A tryptophan on an acidic loop marks this binding site on a cyanobacterial phosphoglycerate mutase. The binder is an antibody Fv. Every structure here is computed, and every verdict on binding is inferred from those structures rather than measured.

Target: MWIVRHGNRHDFVYPEWFNYAEKKYDPPLSEDGIIQAKAVAKRLEKEPIKHIFCSPFLRAIETAYPIAIALNLPIKIESGLGEWHNNDWMETKPLTQYPDNLEKKYLDVINLDYQPQIYPPYPETLEEIYQRTAQTTKILTNYHNPLIVGHSVAIQGMIKALLENEYQPITIPLCSLSKLRYIDDKWQWELKADTSHLSHLPPPIIAH

Starting antibody: VH: EVQLVESGGGLIQPGGSLRLSCAASGLTINDYAMSWVRQAPGKGLEWVSVIKASGITYYADSVKGRFTISRDNSKNTLYLQMNSLRAEDTAVYYCARPYGSRLSWGQGTLVTVSS VL: DIQMTQSPSSLSASVGDRVTITCQASQDIVDLLNWYQQKPGKAPKLLIYDASTLQTGVPSRFSGSGSGTDFTFTISSLQPEDIATYYCQQGPSLPWTFGQGTRLEIK

This is the structural model for those sequences.
Amino acid sequence: MWIVRHGNRHDFVYPEWFNYAEKKYDPPLSEDGIIQAKAVAKRLEKEPIKHIFCSPFLRAIETAYPIAIALNLPIKIESGLGEWHNNDWMETKPLTQYPDNLEKKYLDVINLDYQPQIYPPYPETLEEIYQRTAQTTKILTNYHNPLIVGHSVAIQGMIKALLENEYQPITIPLCSLSKLRYIDDKWQWELKADTSHLSHLPPPIIAH
Amino acid sequence: EVQLVESGGGLIQPGGSLRLSCAASGLTINDYAMSWVRQAPGKGLEWVSVIKASGITYYADSVKGRFTISRDNSKNTLYLQMNSLRAEDTAVYYCARPYGSRLSWGQGTLVTVSS
Amino acid sequence: DIQMTQSPSSLSASVGDRVTITCQASQDIVDLLNWYQQKPGKAPKLLIYDASTLQTGVPSRFSGSGSGTDFTFTISSLQPEDIATYYCQQGPSLPWTFGQGTRLEIK
């Protein structure tokens, strides 16, 4: 299983975006976020990935897009991979551009026949996102060689579900790549939140 | 550009009352969970109160029952009404805007409670 | 409420030294820990967001790591302008609570 956190966010570069955005909690990638997404796509282009699952949030879809093109695979939108419905961060349930306002180029690579299996409640405690990402993980591990594109806390919950008693929390950088393999009846690390595909790039722009 | 400007600090006697204001520009305060954070002279940062976009309020135990957070959305201004002031309430009071997991700060206003 | 325990409370080091400050949360906060720098008479300034991500304009000598409950802030080579008090802040939930602070001085 390959796991990618989305690239840098437009609102991290331009914080004022929040004040005029229609979908305040669904920022797209920033320009440097798009470059990060292309870098991880290049890294993944020869991997034996058979399925791409993605959060419905635009920043995740935009991260998955170059990967889908490089691998010639459709994207399956799974709401169980969505951002933590944290009521202290997001004052209302986040609305997303997908499906009704998403650009055609992204819709053209989405497998619209795939139906999301897990619908996160709003709000969610930390324990509740751990529970829904554990459920999501159980479903997605039934697929051969899946790639997951998601968010920091949701990815942490998935890793926790895979590693069980061996889980230790780690930092998940923007557009980092993790890989876990099922060996000897357990999931084990092969790659731990790696950013080497970004090493030639300037640091992401994070305003204030 | 987002700016938060605190005002209304000053010298007050114990048992007195004072109202702090935080004028916001570059944002609409009723879209955010707006907070007050204070710092006593030579001490660390202490969260005081928050008002959520919904209007729900929370208070630190040290100020509960004495302080009231409120806002006037037509003036885009956050308030902290401080009653029954004590010497330990002496601090610089910052207005803070949460943005995800992080805070943006005003410059602060000094409140001194002394006889 | 999530309690944040920061250490040391004060630290004296020479220019060029490696400086390490730690922060411990009373419960799991994932990697959602922020580090602030505060110079005398100024408001706190965010340096590191979500454990390891540097704000733009923050020198590369500053770094952060950790996840779960244990977090570390590092200055790889201390400079004279780094004299300040440093605070950690948990990000998952209200109330946003802070460590007690670490006052950093140059020998």
């Amino acid at each position: 299983m390959w796991i990618v956190r989305h690239g840098n966010r437009h609102d991290f570069v331009y914080p004022e975006w929040f004040n005029y955005a229609e979908k305040k909690y669904d920022p797209p990638l920033s320009e440097d976020g798009i470059i990060q997404a292309k870098a991880v796509a290049k890294r993944l282009e020869k991997e034996p990935i058979k399925h791409i699952f993605c959060s419905p949030f635009l920043r995740a879809i935009e991260t998955a897009y170059p990967i889908a093109i490089a691998l010639n695979l459709p994207i399956k939108i799974e709401s169980g991979l969505g951002e933590w419905h944290n009521n202290d961060w997001m004052e209302t349930k986040p609305l997303t551009q997908y499906p009704d306002n998403l650009e055609k180029k992204y819709l053209d690579v989405i497998n619209l026949d795939y139906q999301p299996q897990i619908y996160p409640p709003y709000p969610e405690t930390l324990e509740e996102i751990y529970q829904r990402t554990a459920q999501t993980t159980k479903i997605l591990t039934n697929y051969h060689n899946p790639l997951i594109v998601g968010h920091s806390v949701a990815i942490q919950g998935m890793i926790k579900a895979l590693l069980e008693n061996e889980y230790q929390p780690i930092t998940i950088p923007l557009c980092s790549l993790s890989k876990l393999r099922y060996i000897d009846d357990k999931w084990q690390w092969e790659l731990k939140a790696d950013t080497s595909h970004l090493s030639h790039l300037p640091p992401p722009i994070i305003a204030h | 550009e987002v700016q938060l400007v605190e005002s209304g600090g000053g010298l007050i006697q114990p048992g007195g009352s004072l109202r702090l204001s935080c004028a916001a520009s570059g944002l609409t305060i009723n879209d955010y969970a707006m907070s007050w954070v204070r710092q006593a002279p030579g001490k660390g940062l202490e969260w005081v109160s928050v008002i959520k976009a919904s209007g729900i309020t929370y208070y630190a135990d040290s100020v509960k029952g004495r302080f009231t957070i409120s806002r006037d959305n037509s003036k885009n201004t956050l308030y902290l009404q401080m009653n029954s002031l004590r010497a330990e309430d002496t601090a610089v009071y910052y207005c803070a805007r949460p943005y995800g997991s992080r805070l943006s700060w005003g410059q602060g206003t000094l409140v001194t409670v002394s006889s | 409420d999530i309690q944040m325990t920061q250490s040391p409370s004060s630290l004296s080091a020479s220019v060029g030294d490696r400086v390490t400050i730690t922060c411990q949360a009373s419960q799991d906060i994932v990697d959602l820990l922020n580090w602030y720098q505060q110079k005398p008479g100024k408001a706190p300034k965010l340096l590191i967001y979500d454990a390891s991500t540097l704000q733009t304009g923050v020198p590369s000598r500053f770094s952060g790591s950790g996840s779960g409950t244990d977090f570390t802030f590092t200055i790889s080579s201390l400079q004279p302008e780094d004299i300040a008090t440093y605070y950690c802040q948990q990000g998952p939930s209200l109330p946003w609570t802070f460590g007690q602070g670490t006052r950093l001085e140059i020998k």

Numbering runs sequentially along each chain. Antibody residues are marked heavy-chain or light-chain, and unmarked residues, such as that tryptophan, W89, are the target's. Each candidate is built from and compared with the parent, the best design so far.

Problem: Heavy-chain K52 in CDR-H2 forms salt bridges with D88 and E91 and hydrogen-bonds to the N87 backbone. Light-chain T53 in CDR-L2 rests on I206. Is the candidate with heavy-chain K52N and light-chain T53V a stronger or weaker binder?

Solution: Far weaker, by prediction, so the parent stays. No reliable pose emerges. Short, neutral asparagine probably cannot replace lysine against the acidic loop, though the valine may share the blame.

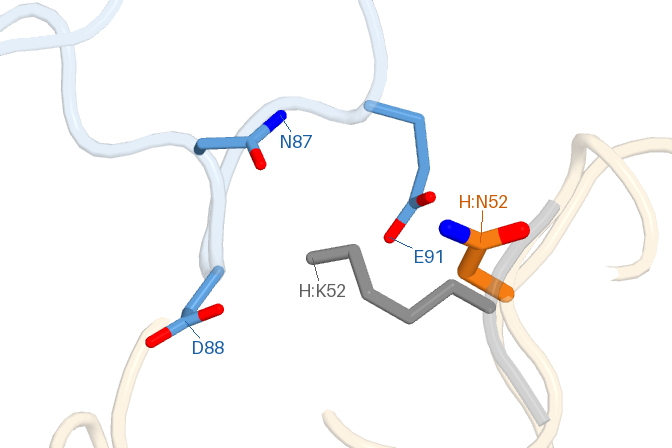
Heavy-chain K52N, laid onto the parent's pose near N87, D88 and E91, with the old side chain gray, the new one orange and target residues blue. In every panel, a dashed line is a polar contact in that particular model; some don't hold up in repeat predictions, and the text doesn't count them.

Problem: Heavy-chain A53 lies against E91 and bonds to it through its backbone. Light-chain T56 hydrogen-bonds to the I206 backbone. How does binding shift, if at all, with heavy-chain A53G and light-chain T56N?

Solution: Predicted binding shifts downward, and the parent stays. Glycine keeps the bond but loses the packing, while asparagine only grazes I205 and I206. These losses may add up.

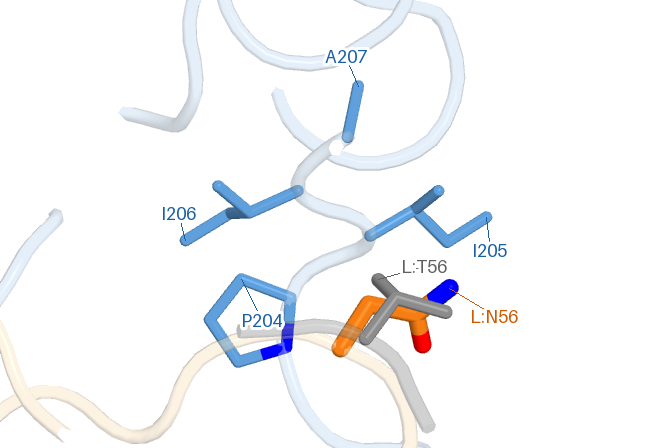
Light-chain T56N beside P204, I205, I206 and A207.

Problem: Heavy-chain S101 in CDR-H3 touches W89. Light-chain P92 in CDR-L3 touches W84 and bonds to N86 through its backbone. How do heavy-chain S101P and light-chain P92A affect the bound state?

Solution: The modelled bound state is stabilised, and this candidate becomes the parent. Proline still meets W89, alanine keeps only the N86 bond, and light-chain D28 gains packing against Y130. Proline may stiffen CDR-H3, but neither replacement can be credited alone.

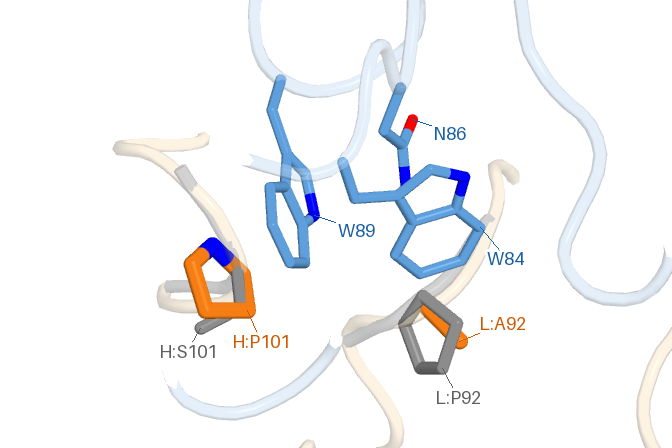
Light-chain P92A and heavy-chain S101P with W84, N86 and W89.

Problem: Heavy-chain G100 brushes W89, and light-chain L54 brushes I206. After heavy-chain G100V and light-chain L54G, does the antibody bind more or less avidly?

Solution: Apparently neither; predicted binding is about unchanged, so the parent stays. Both new residues remain marginal to the interface, which may explain the tolerance.

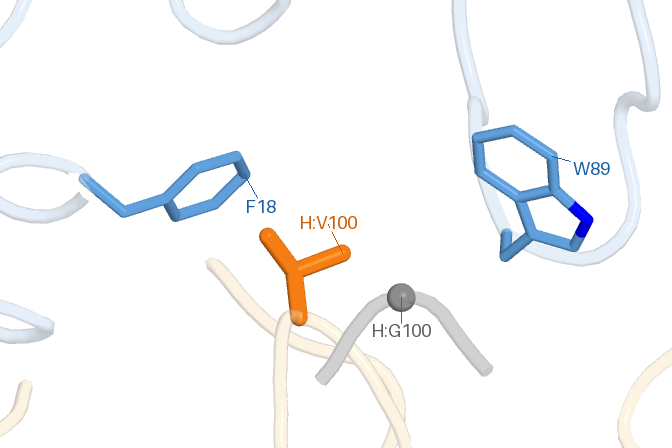
Heavy-chain G100V near F18 and W89, with the old binder laid onto the new pose.

Problem: Heavy-chain Y99 in CDR-H3 touches D11 and P15 and hydrogen-bonds to the D11 backbone. Light-chain T56 bonds to I206. Do heavy-chain Y99I and light-chain T56H make a stronger or weaker binder?

Solution: Neither; it is predicted to be about on par, and the parent stays. Isoleucine keeps only P15, and histidine leans on I205. A new salt bridge from light-chain D50 to R5 may offset the lost hydrogen bonds.

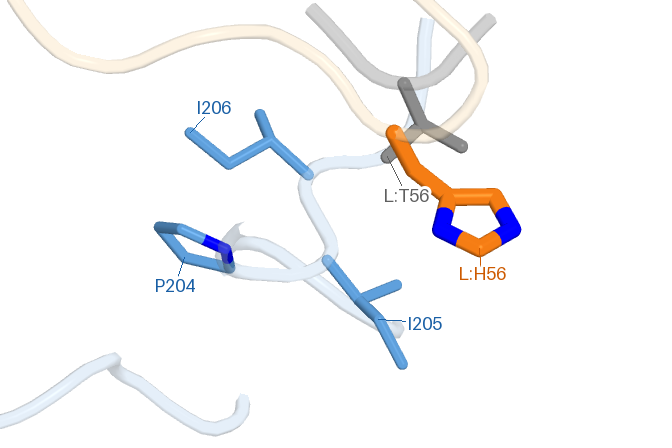
Light-chain T56H beside P204, I205 and I206.

Problem: Light-chain L32 in CDR-L1 sits against W84 and W89, and light-chain W96 in CDR-L3 against W89. How does binding shift with light-chain L32P and W96F?

Solution: It hardly shifts in the prediction, so the parent stays. Proline retains W89, phenylalanine just skims D88 and W89, and light-chain D50 again pairs with R5. The tryptophan patch seems to tolerate smaller partners.

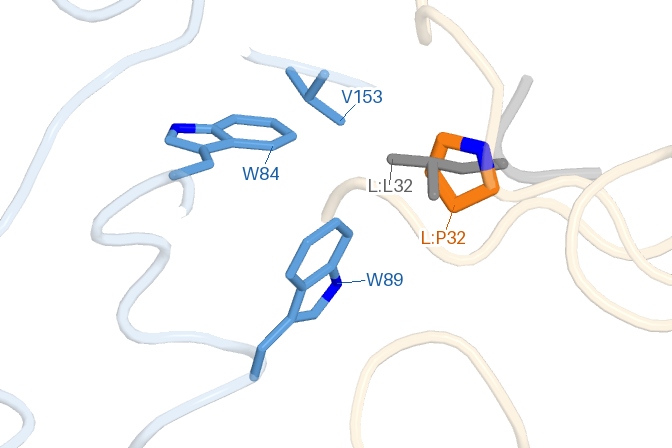
Light-chain L32P with W84, W89 and V153.

Problem: Heavy-chain Y99 contacts D11 and P15, and light-chain Y49, a framework residue, touches F12. What do heavy-chain Y99W and light-chain Y49L do to the bound state?

Solution: They stabilise it in the model, giving a new parent. Tryptophan spans F12, P15, A207 and H208, leucine reaches F12 and I206, and light-chain Q55 gains a hydrogen bond to H208. Together they may better cover the largely nonpolar surface beside the target's C-terminal tail.

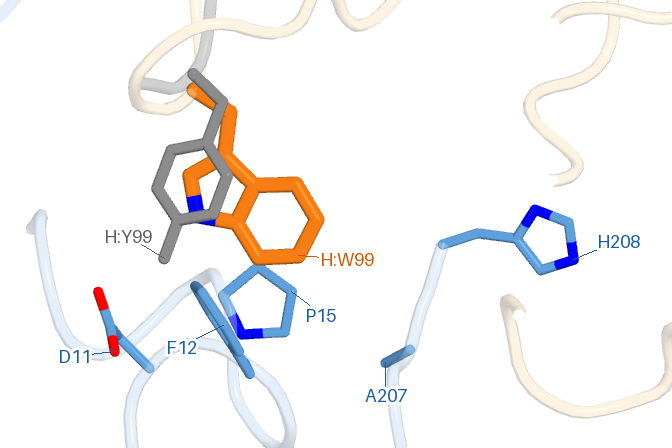
Heavy-chain Y99W among D11, F12, P15, A207 and H208.

Problem: Heavy-chain W99 covers F12, P15, A207 and H208, while light-chain L32 now touches W84. After heavy-chain W99H and light-chain L32P, is binding more or less avid?

Solution: Neither, it seems; computed binding is much the same, and the parent stays. Histidine holds only P15, and proline meets W89. The tryptophan's broad reach may therefore be dispensable.

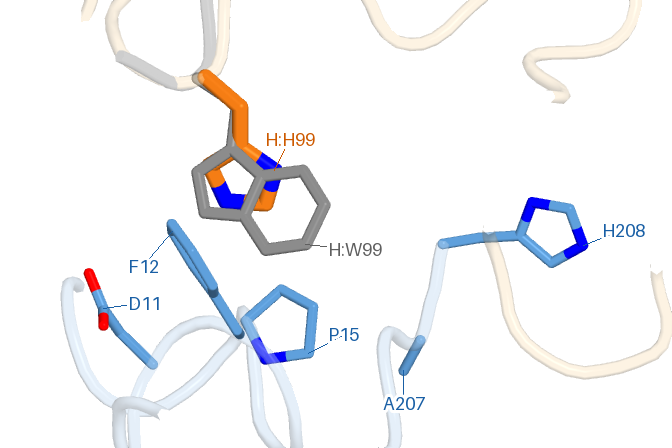
Heavy-chain W99H among D11, F12, P15, A207 and H208.

Problem: Light-chain D28 in CDR-L1 lies against L126 and Y130 and hydrogen-bonds to Y130. Light-chain T56 bonds to I206. Is the light-chain D28P and T56R candidate stronger or weaker?

Solution: Much weaker, as predicted, so the parent stays. Proline loses Y130 and scarcely reaches L126. Arginine keeps the backbone bond to I206 and touches I205. Losing Y130 is the likelier cause, since proline has no polar side chain to offer its hydroxyl.

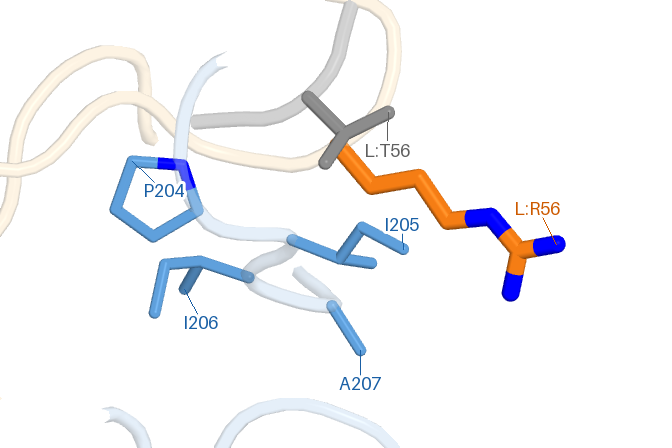
Light-chain T56R beside P204, I205, I206 and A207.

Problem: Light-chain T56 bonds to I206, and the backbone of light-chain A92 bonds to N86. How does binding shift with light-chain T56N and A92D?

Solution: Predicted binding shifts sharply downward, and the parent stays. Both backbone bonds survive, but light-chain L49 loses I206 and light-chain Q55 loses its H208 bond. Aspartate may be repelled by the acidic loop, although this asparagine also appeared in an earlier setback.

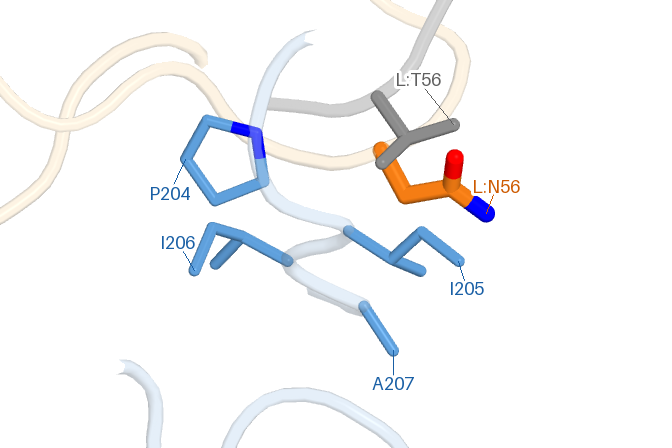
Light-chain T56N with P204, I205, I206 and A207.

Problem: Light-chain D28 engages L126 and Y130. Light-chain L94 in CDR-L3 rests on D88 and bonds to it through its backbone. How do light-chain D28G and L94N affect the bound state?

Solution: The modelled bound state is greatly destabilised, so the parent stays. Asparagine adds a hydrogen bond to D88, but glycine gives up Y130 and most contact with L126. The aspartate again looks important.

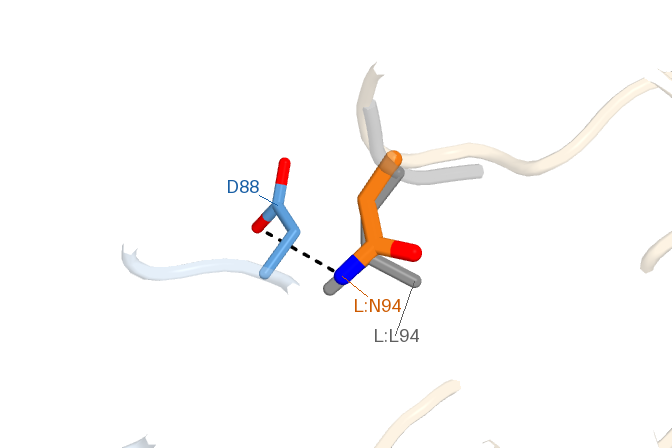
Light-chain L94N against D88.

Problem: Light-chain A92 bonds to N86, and light-chain W96 now touches D88. After light-chain A92S and W96N, does the antibody bind more or less avidly?

Solution: Apparently neither, in the model, and the parent stays. Serine preserves the backbone bond, while asparagine makes no lasting contact. A small neutral residue seems sufficient at light-chain 92, and the tryptophan seems expendable.

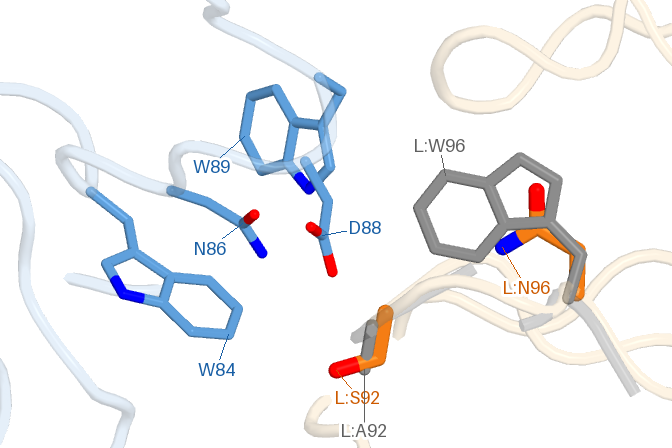
Light-chain A92S and W96N with W84, N86, D88 and W89.

Problem: Heavy-chain D31 in CDR-H1, initially paired with K24, now only grazes F18, K24 and E91. Light-chain L54 brushes I206. Do heavy-chain D31V and light-chain L54Q make a stronger or weaker binder?

Solution: Stronger, by prediction, and this becomes the parent. Valine settles on F18, as does heavy-chain P101, while glutamine stays peripheral. A nonpolar side chain probably suits that aromatic ring better than a poorly paired charge, though valine is not tested alone.

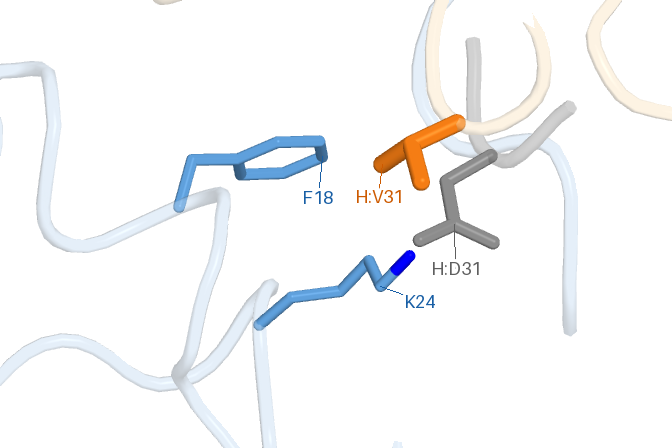
Heavy-chain D31V near F18 and K24.

Problem: Light-chain D28 hydrogen-bonds to Y130, and light-chain D31 to S152. How does binding shift with light-chain D28T and D31I?

Solution: It falls steeply in the prediction, so the parent stays. Threonine touches L126 and isoleucine touches S152, but both hydrogen bonds vanish. Packing appears a poor substitute for polar partners to these hydroxyls.

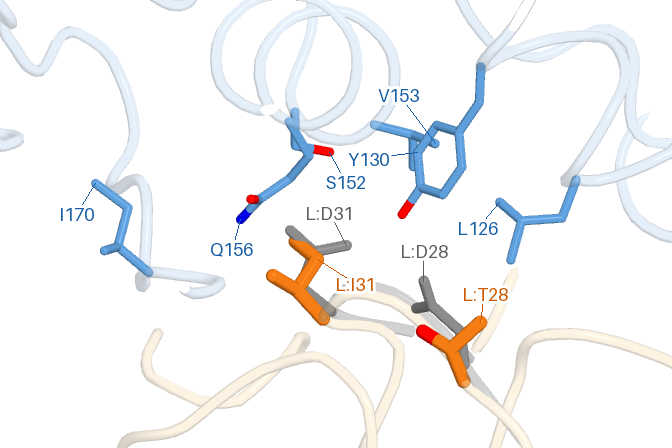
Light-chain D28T and D31I with L126, Y130, S152, V153, Q156 and I170.

Problem: Heavy-chain K52 bonds to N87, forms a salt bridge with D88 and touches E91. Heavy-chain R102 in CDR-H3 lies on P15 and pairs with E16. What do heavy-chain K52Y and R102K do to the bound state?

Solution: The computed bound state is strongly destabilised, and the parent stays. Tyrosine touches E91 and bonds to the D88 backbone, while lysine leaves E16 and merely skims I206 and A207. The lost salt bridges probably account for the drop.

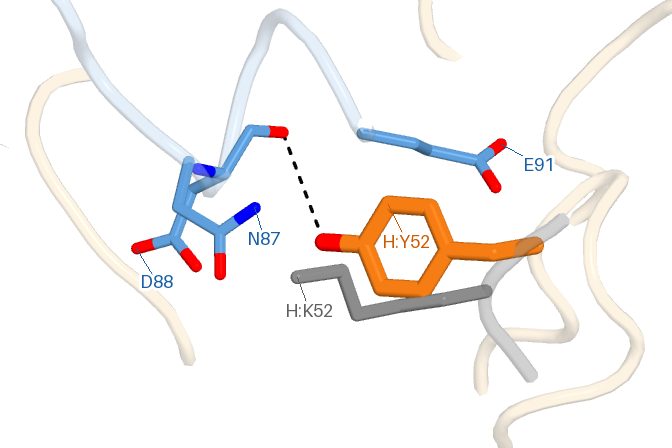
Heavy-chain K52Y beside N87, D88 and E91.

The best design carries heavy-chain D31V, Y99W and S101P with light-chain Y49L, L54Q and P92A. Its modelled interface is confident, and it is predicted to bind far better than the starting antibody.

Final antibody: VH: EVQLVESGGGLIQPGGSLRLSCAASGLTINVYAMSWVRQAPGKGLEWVSVIKASGITYYADSVKGRFTISRDNSKNTLYLQMNSLRAEDTAVYYCARPWGPRLSWGQGTLVTVSS VL: DIQMTQSPSSLSASVGDRVTITCQASQDIVDLLNWYQQKPGKAPKLLILDASTQQTGVPSRFSGSGSGTDFTFTISSLQPEDIATYYCQQGASLPWTFGQGTRLEIK

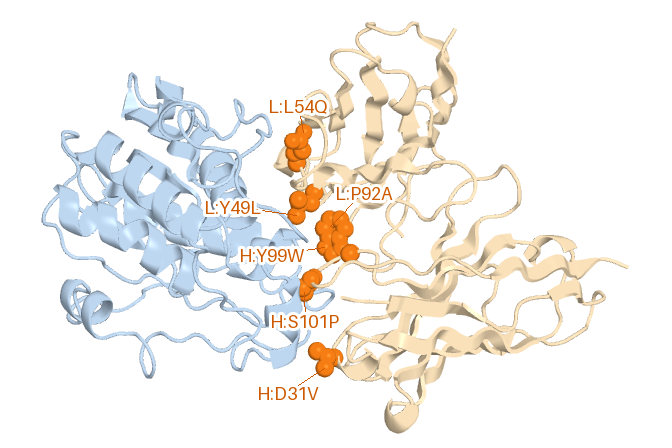
The whole final complex, with the target pale blue, the binder pale orange and side chains that differ from the start as orange spheres.

The predictions favor charged anchors combined with nonpolar packing, although paired replacements leave individual contributions uncertain. The anchors are lysine at heavy-chain 52 for N87 and D88, arginine at heavy-chain 102 for E16, and aspartates at light-chain 28 and 31 for Y130 and S152. For packing, they favor valine at heavy-chain 31 and proline at heavy-chain 101 against F18, and leucine at light-chain 49 against F12, I206 and H208. A small neutral residue suits light-chain 92, whose backbone meets N86. Heavy-chain 99 and light-chain 32, 54 and 96 look more permissive. The changes to avoid, on these predictions, are replacing the anchors, putting an acid at light-chain 92 and, less certainly, exchanging the threonine at light-chain 56 for asparagine.